Engineer: The target is a Rap1a immunity protein domain-containing protein from a Marinimicrobia bacterium: MKKYLIVLLFNLVLCNGQSPRGIDLLSDMAESNKNEVYVYWIGTVNGTLEGYKFGSEFALDMLAKDGIITERDKTVYLEALKFKIPNNVTEQKLFNIVWRYINKHPEKRHMDLSTLTFMAINESFK

The starting design is a 63-residue minibinder: MFRELLDDDLRSLVEFLLDNPDNPPEPDPEILELVLVVAVGFVGLFFRVFQALFRSRRRRRRR

Predicted starting complex, target first:
């Protein structure tokens, strides 16, 4: 348990500053026709998903190695937490799904982009 | 409990993921919360890393 708290404390120390909101993405995309803005937001959305994948696998691996869960339990949790995104879905398509979701839901545009990413993915694939 | 270690944005994300109506029956809610809190912590870390990398290349702060 102590090592899980140490990992969380490390992440909290590194996580400073403002998180982008859905409205920040919309403002940049409406104002800009620059490819670098598009690449930035694609990277941000896909980095969120990569962080989730790594973090969930990391946590479950540690629990199994410590004997807190079995290897069978680890497999069950991994499958339950996994978003089933088809292999043919590109990084660009994932971004477009998130962008469309934010446009479709004006009442959620104030929310942080990481939450909006998962809401959009959940609507589309889960 | 574990999610109280996270800032408001990341805590809200954990609460969304825990409260998802499409989730299968829970085997152990404390294990699930711990896993999601750690996973969301890494979401925050990767998010900041990408922001720092692209921000240093894109942004001009002299204006």
């Amino acid at each position: 348990m102590k090592k899980y708290l140490i990992v969380l404390l490390f992440n909290l120390v590194l996580c400073n500053g403002q998180s982008p909101r859905g409205i920040d993405l919309l403002s940049d995309m409406a104002e800009s026709n620059k490819n670098e803005v598009y690449v930035y937001w694609i990277g941000t959305v896909n980095g969120t998903l990569e962080g989730y994948k790594f973090g969930s696998e990391f946590a479950l691996d540690m629990l199994a190695k410590d004997g807190i869960i079995t290897e069978r339990d680890k497999t069950v949790y991994l499958e339950a937490l996994k978003f089933k995104i088809p292999n043919n879905v590109t990084e660009q398509k994932l971004f477009n799904i998130v962008w469309r979701y934010i446009n479709k839901h004006p009442e959620k545009r104030h929310m942080d982009l990481s939450t909006l990413t998962f809401m959009a993915i959940n609507e589309s694939f889960k | 409990m574990f999610r109280e270690l996270l800032d408001d944005d990341l805590r809200s994300l954990v609460e969304f993921l825990l409260d998802n109506p499409d989730n299968p029956p829970e085997p152990d809610p404390e294990i699930l919360e711990l896993v999601l809190v750690v996973a969301v912590g890494f979401v925050g870390l990767f998010f900041r890393v990408f922001q720092a990398l692209f921000r240093s290349r894109r942004r001009r702060r002299r204006r």

How does it sit?

Analyst: Structures and binding outcomes here all come from computation, not measurement. The binder's long second helix lays hydrophobic side chains along a glycine-rich target helix, covering Gly43, Gly47, Gly51 and Gly55. Its first helix meets target Phe118, and binder Asp9 forms a salt bridge with target Arg21. The connecting loop reaches target Tyr77 and Ala80.

Engineer: With that as the parent, what about Val38 to Ile, Phe47 to Gln and Arg62 to Phe?

Analyst: In the second helix, Val38 touches target Ala59, and Phe47 meets target Ser19, Pro20 and Thr44. Arg62, in the tail, has no stable partner. Predicted binding is improved, making this candidate the parent. Ile38 adds target Val7, Leu8 and Asn11, Gln47 hydrogen-bonds to target Thr48 and Ser114, and Phe62 stays free. An amide plausibly suits those hydroxyls, though no substitution is isolated.

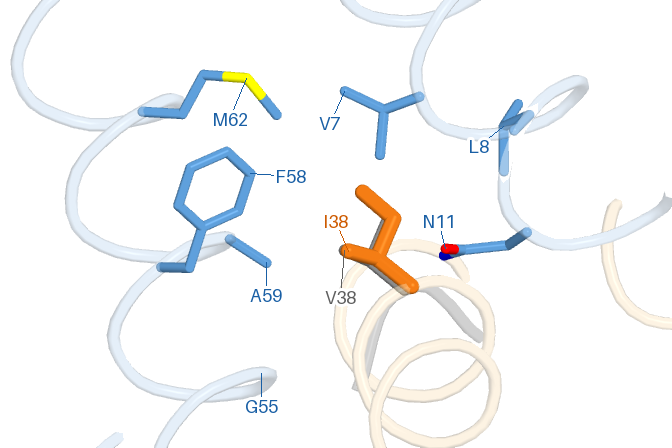
Val38 to Ile, old side chain gray and new orange, with target residues including Val7, Leu8 and Ala59 in blue. The close-ups each come from a single predicted structure, whose polar contacts are dashed; the discussion ignores those that don't recur across predictions.

Engineer: Leu10 to Phe and Arg48 to Phe?

Analyst: Leu10, in the first helix, grazes target Cys15. Arg48, in the second, touches that cysteine and hydrogen-bonds to target Leu14's backbone. The candidate ranks about the same, so the parent stays. Phe10 rests on Cys15 while Phe48 disengages, possibly an even trade.

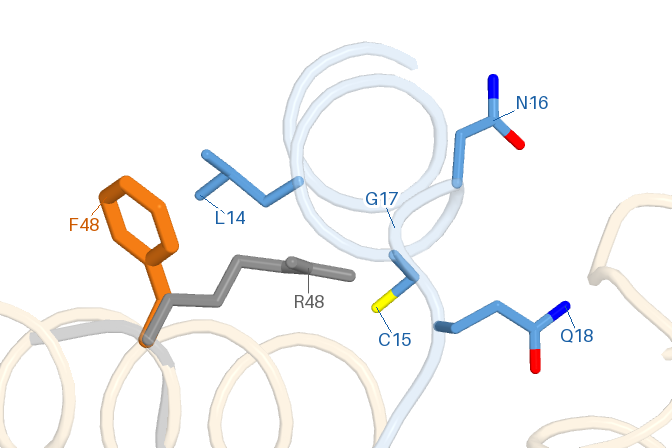
Arg48 to Phe, with target Leu14 through Gln18.

Engineer: And Asp7 to Val, Phe16 to Trp and Arg48 to Ser?

Analyst: Asp7 brushes target Gly17, Phe16 lies against target Phe118 and Met119, and Arg48 holds Leu14 and Cys15. Predicted binding is unchanged. The pose shifts, Trp16 meets target Asn122 and Lys126, Val7 and Ser48 lack partners, and binder Asp9 loses its salt bridge. Arg48's contacts appear dispensable.

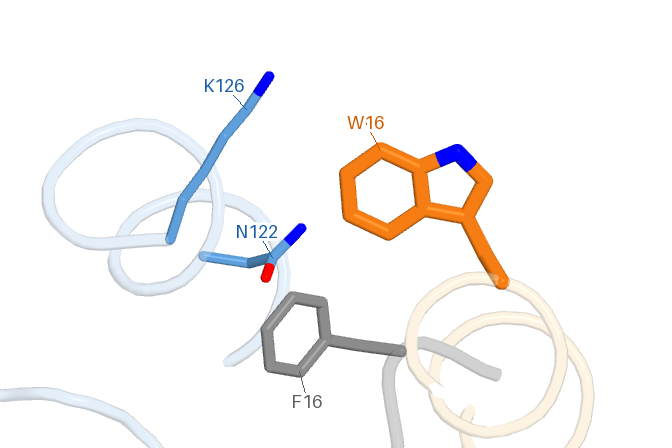
Phe16 to Trp near target Asn122 and Lys126, with the old binder overlaid on the new pose.

Engineer: What happens with Ile31 to Met and Arg48 to Gln?

Analyst: Ile31, early in the second helix, contacts target Ile69 and Tyr77, while Arg48 sits as before. The modelled interface holds level. Met31 reaches target Leu63 and Ile68, apparently exchanging one hydrophobic patch for another, and Gln48 only skims the target.

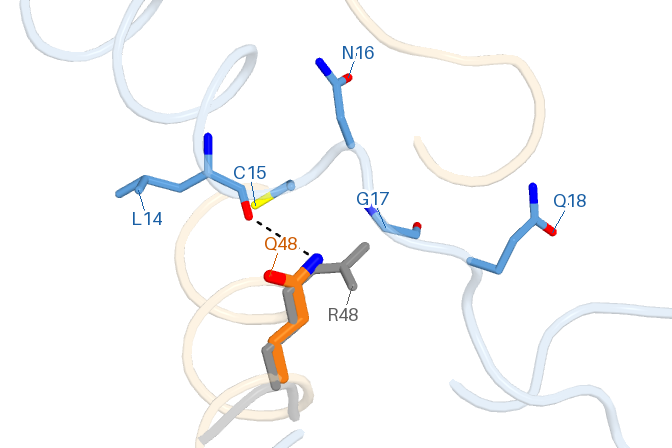
Arg48 to Gln, with target Leu14 through Gln18.

Engineer: Arg48 to Lys with Gln51 to Ala?

Analyst: One turn beyond Arg48 and its backbone bond, Gln51 touches target Pro20 and Tyr40. The ranking hardly moves. Lys48 grazes target Gln18, and Ala51 fits against target Tyr40 and Thr44, suggesting neither original side chain is essential.

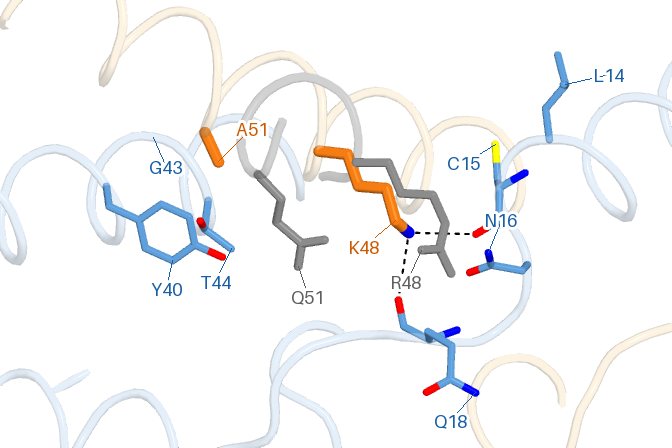
Arg48 to Lys and Gln51 to Ala, with target Cys15, Gln18, Tyr40 and Thr44.

Engineer: How about Leu13 to Val, Ile38 to Val and Phe46 to Tyr?

Analyst: Leu13 contacts target Ser114, Thr115 and Phe118, and Ile38 target Val7, Leu8, Asn11 and Ala59. Phe46 covers target Gly47, Glu50, Gly51 and Phe54. Predicted binding stays similar. Val13 retains Ser114 and Phe118, Val38 retains Val7 and Ala59, and Tyr46 keeps every partner, probably because either ring can lie against exposed glycine backbone.

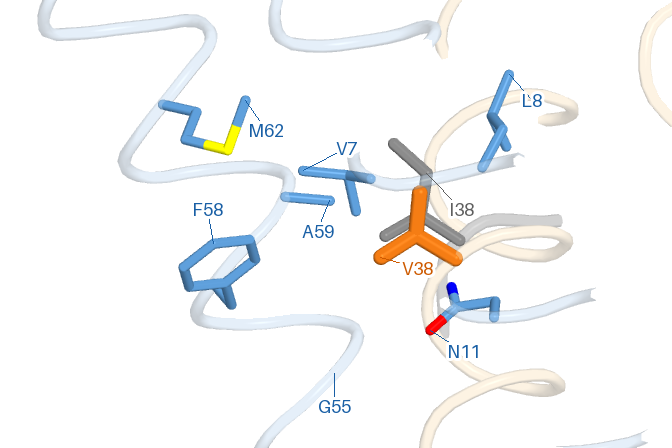
Ile38 to Val, with target Val7, Leu8 and Ala59.

Engineer: Phe16 to Lys and Gly41 to Ala?

Analyst: Phe16 leans on target Phe118 and Met119, and Gly41 lightly meets target Asn11 and Cys15. The modelled interaction is about as strong. Lys16 disengages, Ala41 remains marginal, and the pose shifts, breaking Asp9's salt bridge. Binder Leu10 and Leu13 take up Phe118 and Met119, which may compensate.

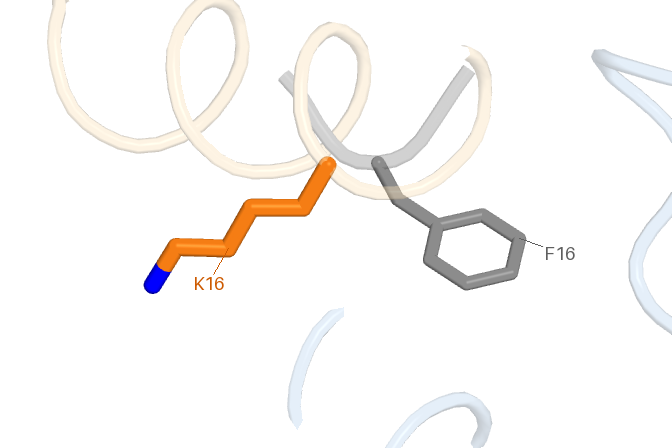
Phe16 to Lys, with the old binder overlaid on the new pose and no target residue near enough to draw.

Engineer: What of Gly44 to Phe and Phe46 to His?

Analyst: Gly44 just reaches target Cys15, and Phe46 spans the target's glycine patch. This candidate ranks level with the parent. Phe44 gains target Ser19, Asp112 and Ser114, whereas His46 keeps only target Gly47. The gain and loss may cancel.

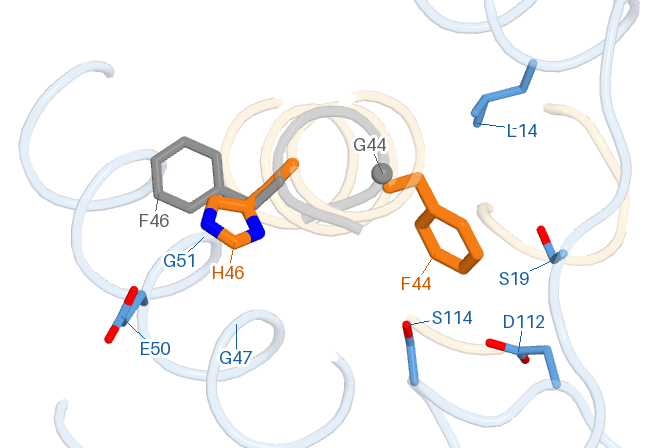
Gly44 to Phe and Phe46 to His, with target Ser19, Gly47, Asp112 and Ser114.

Engineer: Leu10 to Phe with Ile38 to Pro?

Analyst: Leu10 brushes target Cys15, while Ile38 sits against target Val7, Leu8 and Ala59. Predicted binding is essentially unchanged. Phe10 settles on Cys15, and Pro38 meets target Tyr4 and Ala59. Proline usually strains a helix, and the contacts don't explain its tolerance here.

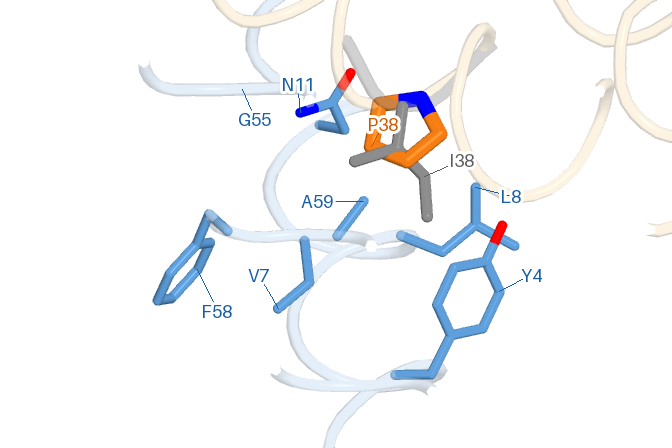
Ile38 to Pro, with target Tyr4, Asn11 and Ala59.

Engineer: And Leu32 to Val with Gln51 to Met?

Analyst: Leu32, early in the second helix, contacts target Leu81, and Gln51 target Pro20 and Tyr40. The modelled interface deteriorates, so the parent stays. Met51 keeps both partners, but Val32 trades Leu81 for target Tyr77. Valine's shorter reach may be the cost, though methionine could contribute.

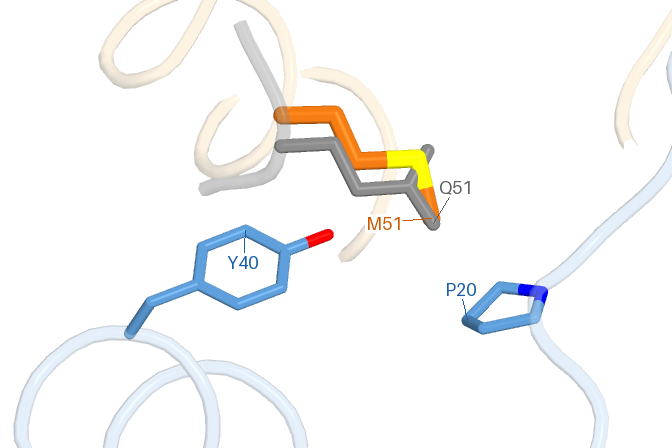
Gln51 to Met, with target Pro20 and Tyr40.

Engineer: Ile38 to Val, Phe50 to His and Phe54 to Met?

Analyst: Ile38 has the same partners as before. Further along, Phe50 covers target Gly43 and Gly47, and binder Phe54 meets target Tyr40. The ranking is much the same. His50 hydrogen-bonds to target Tyr40 and Thr44, Met54 keeps Tyr40, and Val38 retains only target Ala59. Lost packing might offset the new bonds.

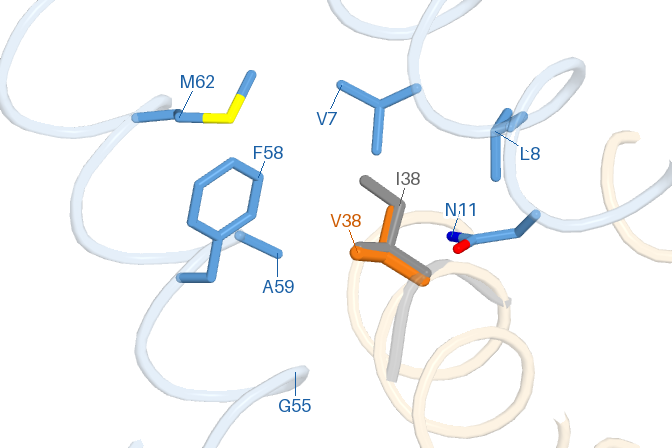
Ile38 to Val, with target Val7, Leu8, Asn11 and Ala59.

Engineer: What about Asp28 to Thr and Ala39 to Ile?

Analyst: Loop residue Asp28 grazes target Tyr77, and Ala39 faces target Gly55 and Ser56. Predicted binding holds steady. Thr28 is free, Ile39 adds target Tyr52, and the binder shifts, losing Asp9's salt bridge. The movement perhaps accommodates the extra bulk.

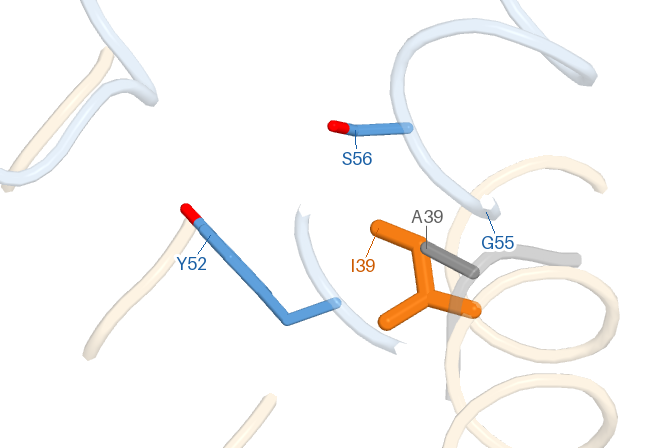
Ala39 to Ile, with target Tyr52, Gly55 and Ser56.

Engineer: Asp22 to Pro and Leu32 to Phe?

Analyst: Asp22, in the loop, skims target Ala80 and Lys126, and Leu32 rests on target Leu81. The modelled interaction gets stronger, and both substitutions enter the parent. Pro22 nestles against target Leu81, Lys82 and Phe83, Phe32 covers Ala80 and Leu81, and binder Asn23 hydrogen-bonds to the backbone of target Glu79 and Ala80. Proline may stiffen the loop in a useful shape, but its effect is inseparable from Phe32's.

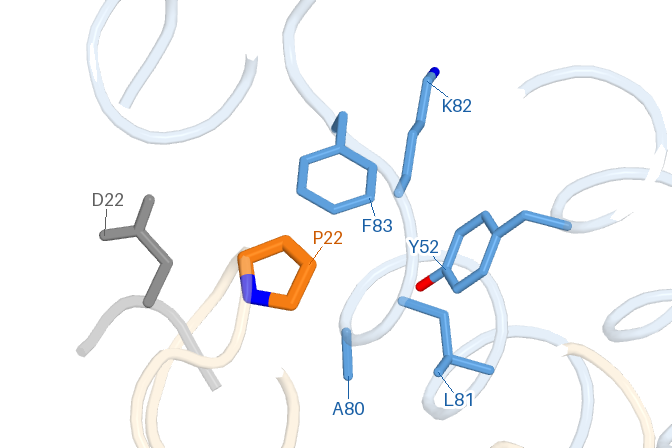
Asp22 to Pro near target Leu81, Lys82 and Phe83, with the old binder overlaid on the new pose.

Engineer: How do Asp7 to Ser, Pro22 to Asp and Gln51 to Glu fare?

Analyst: Asp7 brushes target Leu12 and Cys15, Pro22 holds target Leu81 through Phe83, and Gln51 now hydrogen-bonds to target Tyr40. The candidate ranks far worse. Ser7 and Glu51 make only glancing contacts. Asp22 forms a salt bridge with target Lys126, but proline's packing disappears, along with backbone bonds from binder Asn23. The loosened loop is a likely cause.

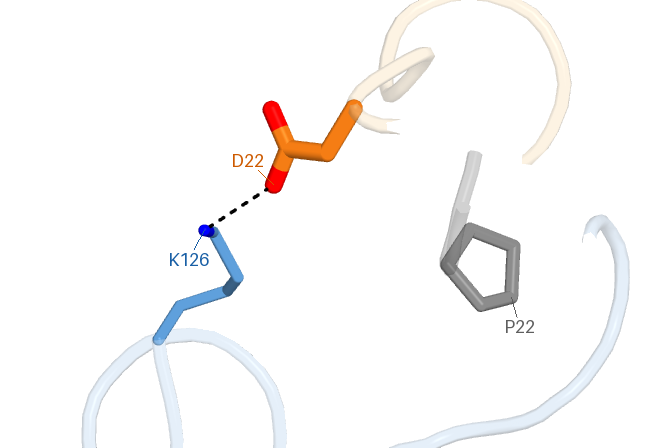
Pro22 to Asp near target Lys126, with the old binder overlaid on the new pose.

Engineer: Phe50 to His with Gln51 to Glu?

Analyst: Phe50 lies on target Gly43 and Thr44, beside Gln51's bond to Tyr40. The modelled interface improves, giving a new parent. His50 preserves the packing and hydrogen-bonds to Thr44's side chain and the backbones of Tyr40 and Thr44. Glu51 makes little contact, and binder Phe62 reaches target Val37 and Tyr40. A polar ring seems to suit this site, but both substitutions appeared earlier without a gain, so context probably matters.

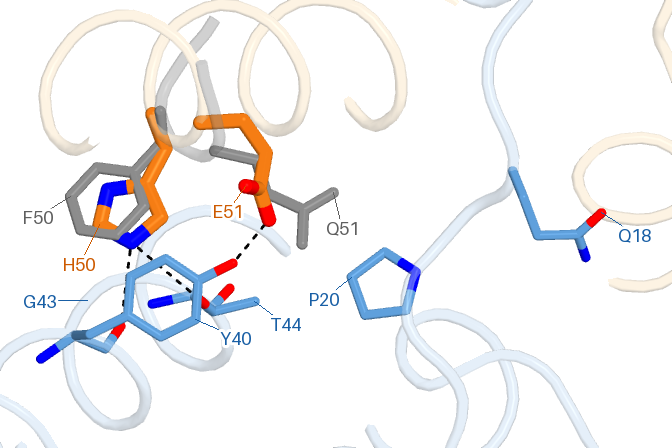
Phe50 to His and Gln51 to Glu, with target Pro20, Tyr40, Gly43 and Thr44.

Engineer: And Phe16 to Met, Pro27 to Ile and Val35 to Ile?

Analyst: Phe16 contacts target Phe118, Met119 and Asn122, loop residue Pro27 target Val76 and Tyr77, and Val35 target Ala59, Leu60 and Leu81. This ranks better, and all three carry forward. Met16 meets target Thr115, Phe118 and Met119, Ile27 keeps Tyr77, and Ile35 adds target Leu63. Fuller hydrophobic packing may help, though no single substitution can be credited.

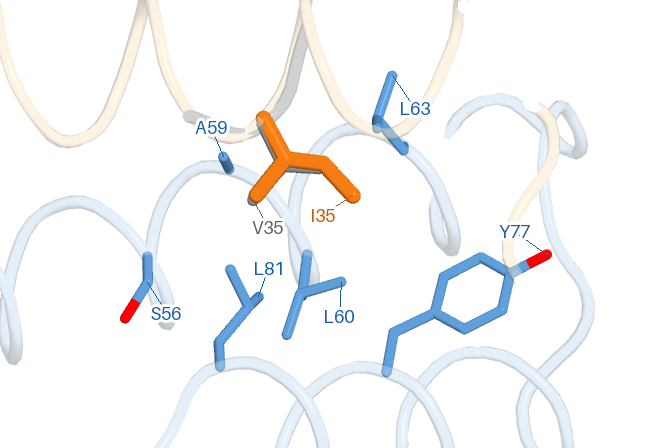
Val35 to Ile, with target Ala59, Leu60, Leu63 and Leu81.

Engineer: Leu13 to Val, Val40 to Leu and Arg55 to Gly?

Analyst: Leu13 touches target Ser114, Thr115 and Phe118, while Val40 and Arg55, in the second helix, have no lasting partners. Predicted binding is reduced. Val13 loses Ser114, Leu40 reaches Phe118, Gly55 grazes target Tyr40, and Asp9's salt bridge breaks. Val13 was tolerated earlier, so crowding by Leu40 or a helix loosened by glycine may contribute.

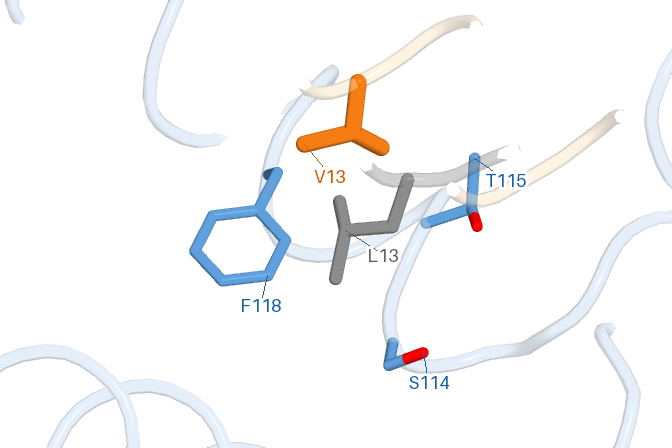
Leu13 to Val, with target Ser114, Thr115 and Phe118.

Engineer: What about Leu10 to Gln and Leu36 to Phe?

Analyst: Leu10 now rests on target Leu14, and Leu36, in the second helix, lightly meets target Tyr52 and Leu81. The modelled interaction gets much weaker. Gln10 disengages, while Phe36 presses against Tyr52 and Leu81. Lost hydrophobic contact, an oversized ring or both could be responsible.

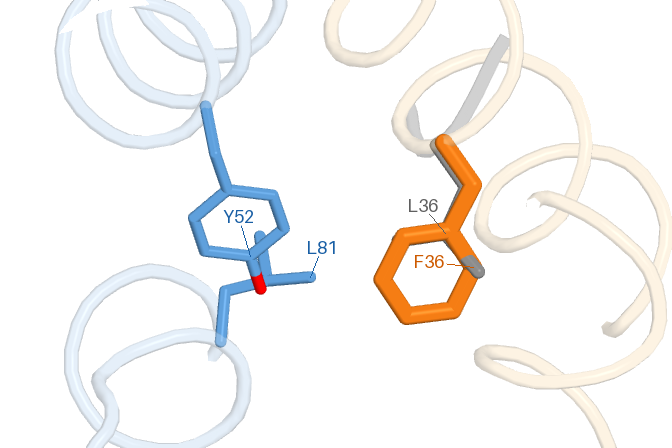
Leu36 to Phe, with target Tyr52 and Leu81.

Engineer: Val40 to Leu and Phe46 to Ala?

Analyst: Val40 has no regular partner, and Phe46 covers target Glu50, Gly51 and Phe54. The modelled interface deteriorates sharply. Leu40 again reaches target Phe118, while Ala46 scarcely meets target Gly47 and Gly51. Uncovering that patch probably hurts, although both candidates carrying Leu40 rank worse.

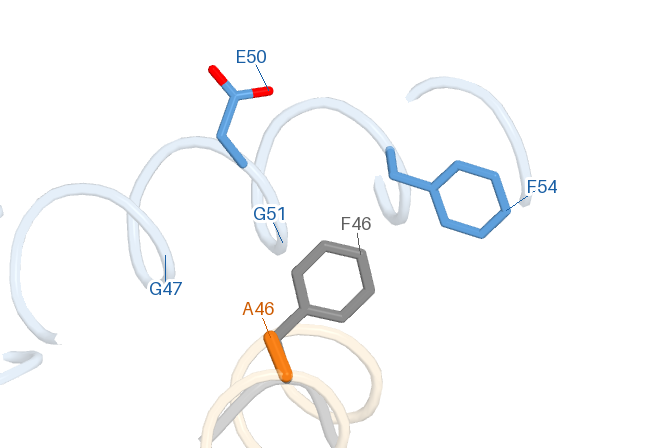
Phe46 to Ala, with target Gly47, Glu50, Gly51 and Phe54.

Engineer: Which design is best overall?

Analyst: The parent carrying Met16, Pro22, Ile27, Phe32, Ile35, Ile38, Gln47, His50, Glu51 and Phe62. It ranks far better than the start, with a confidently predicted interface: MFRELLDDDLRSLVEMLLDNPPNPPEIDPEIFELILVIAVGFVGLFQRVHEALFRSRRRRRFR

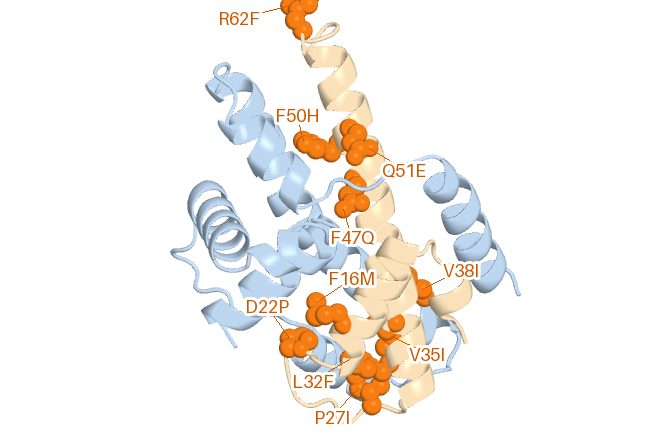
The final complex, target pale blue and binder pale orange, with side chains that differ from the start as orange spheres.

Engineer: What does this target want from a binder?

Analyst: The predictions favor a hydrophobic helix along the target's glycine-rich face, with rings at binder positions 42 and 46 and substantial nonpolar side chains at 32 and 35 near target Leu81. They favor hydrogen-bonding residues further along, Gln47 toward target Ser114 and His50 toward target Thr44. In the loop they favor Pro22, with Asn23 bonding to target backbone, and in the first helix nonpolar contacts from 10 and 13. Positions 16, 38 and 48 are permissive.

They disfavor returning to Asp22, shrinking to Val32 or Ala46, placing polar Gln at 10, and enlarging to Phe36 or Leu40, though each warning comes from substitutions made in combination.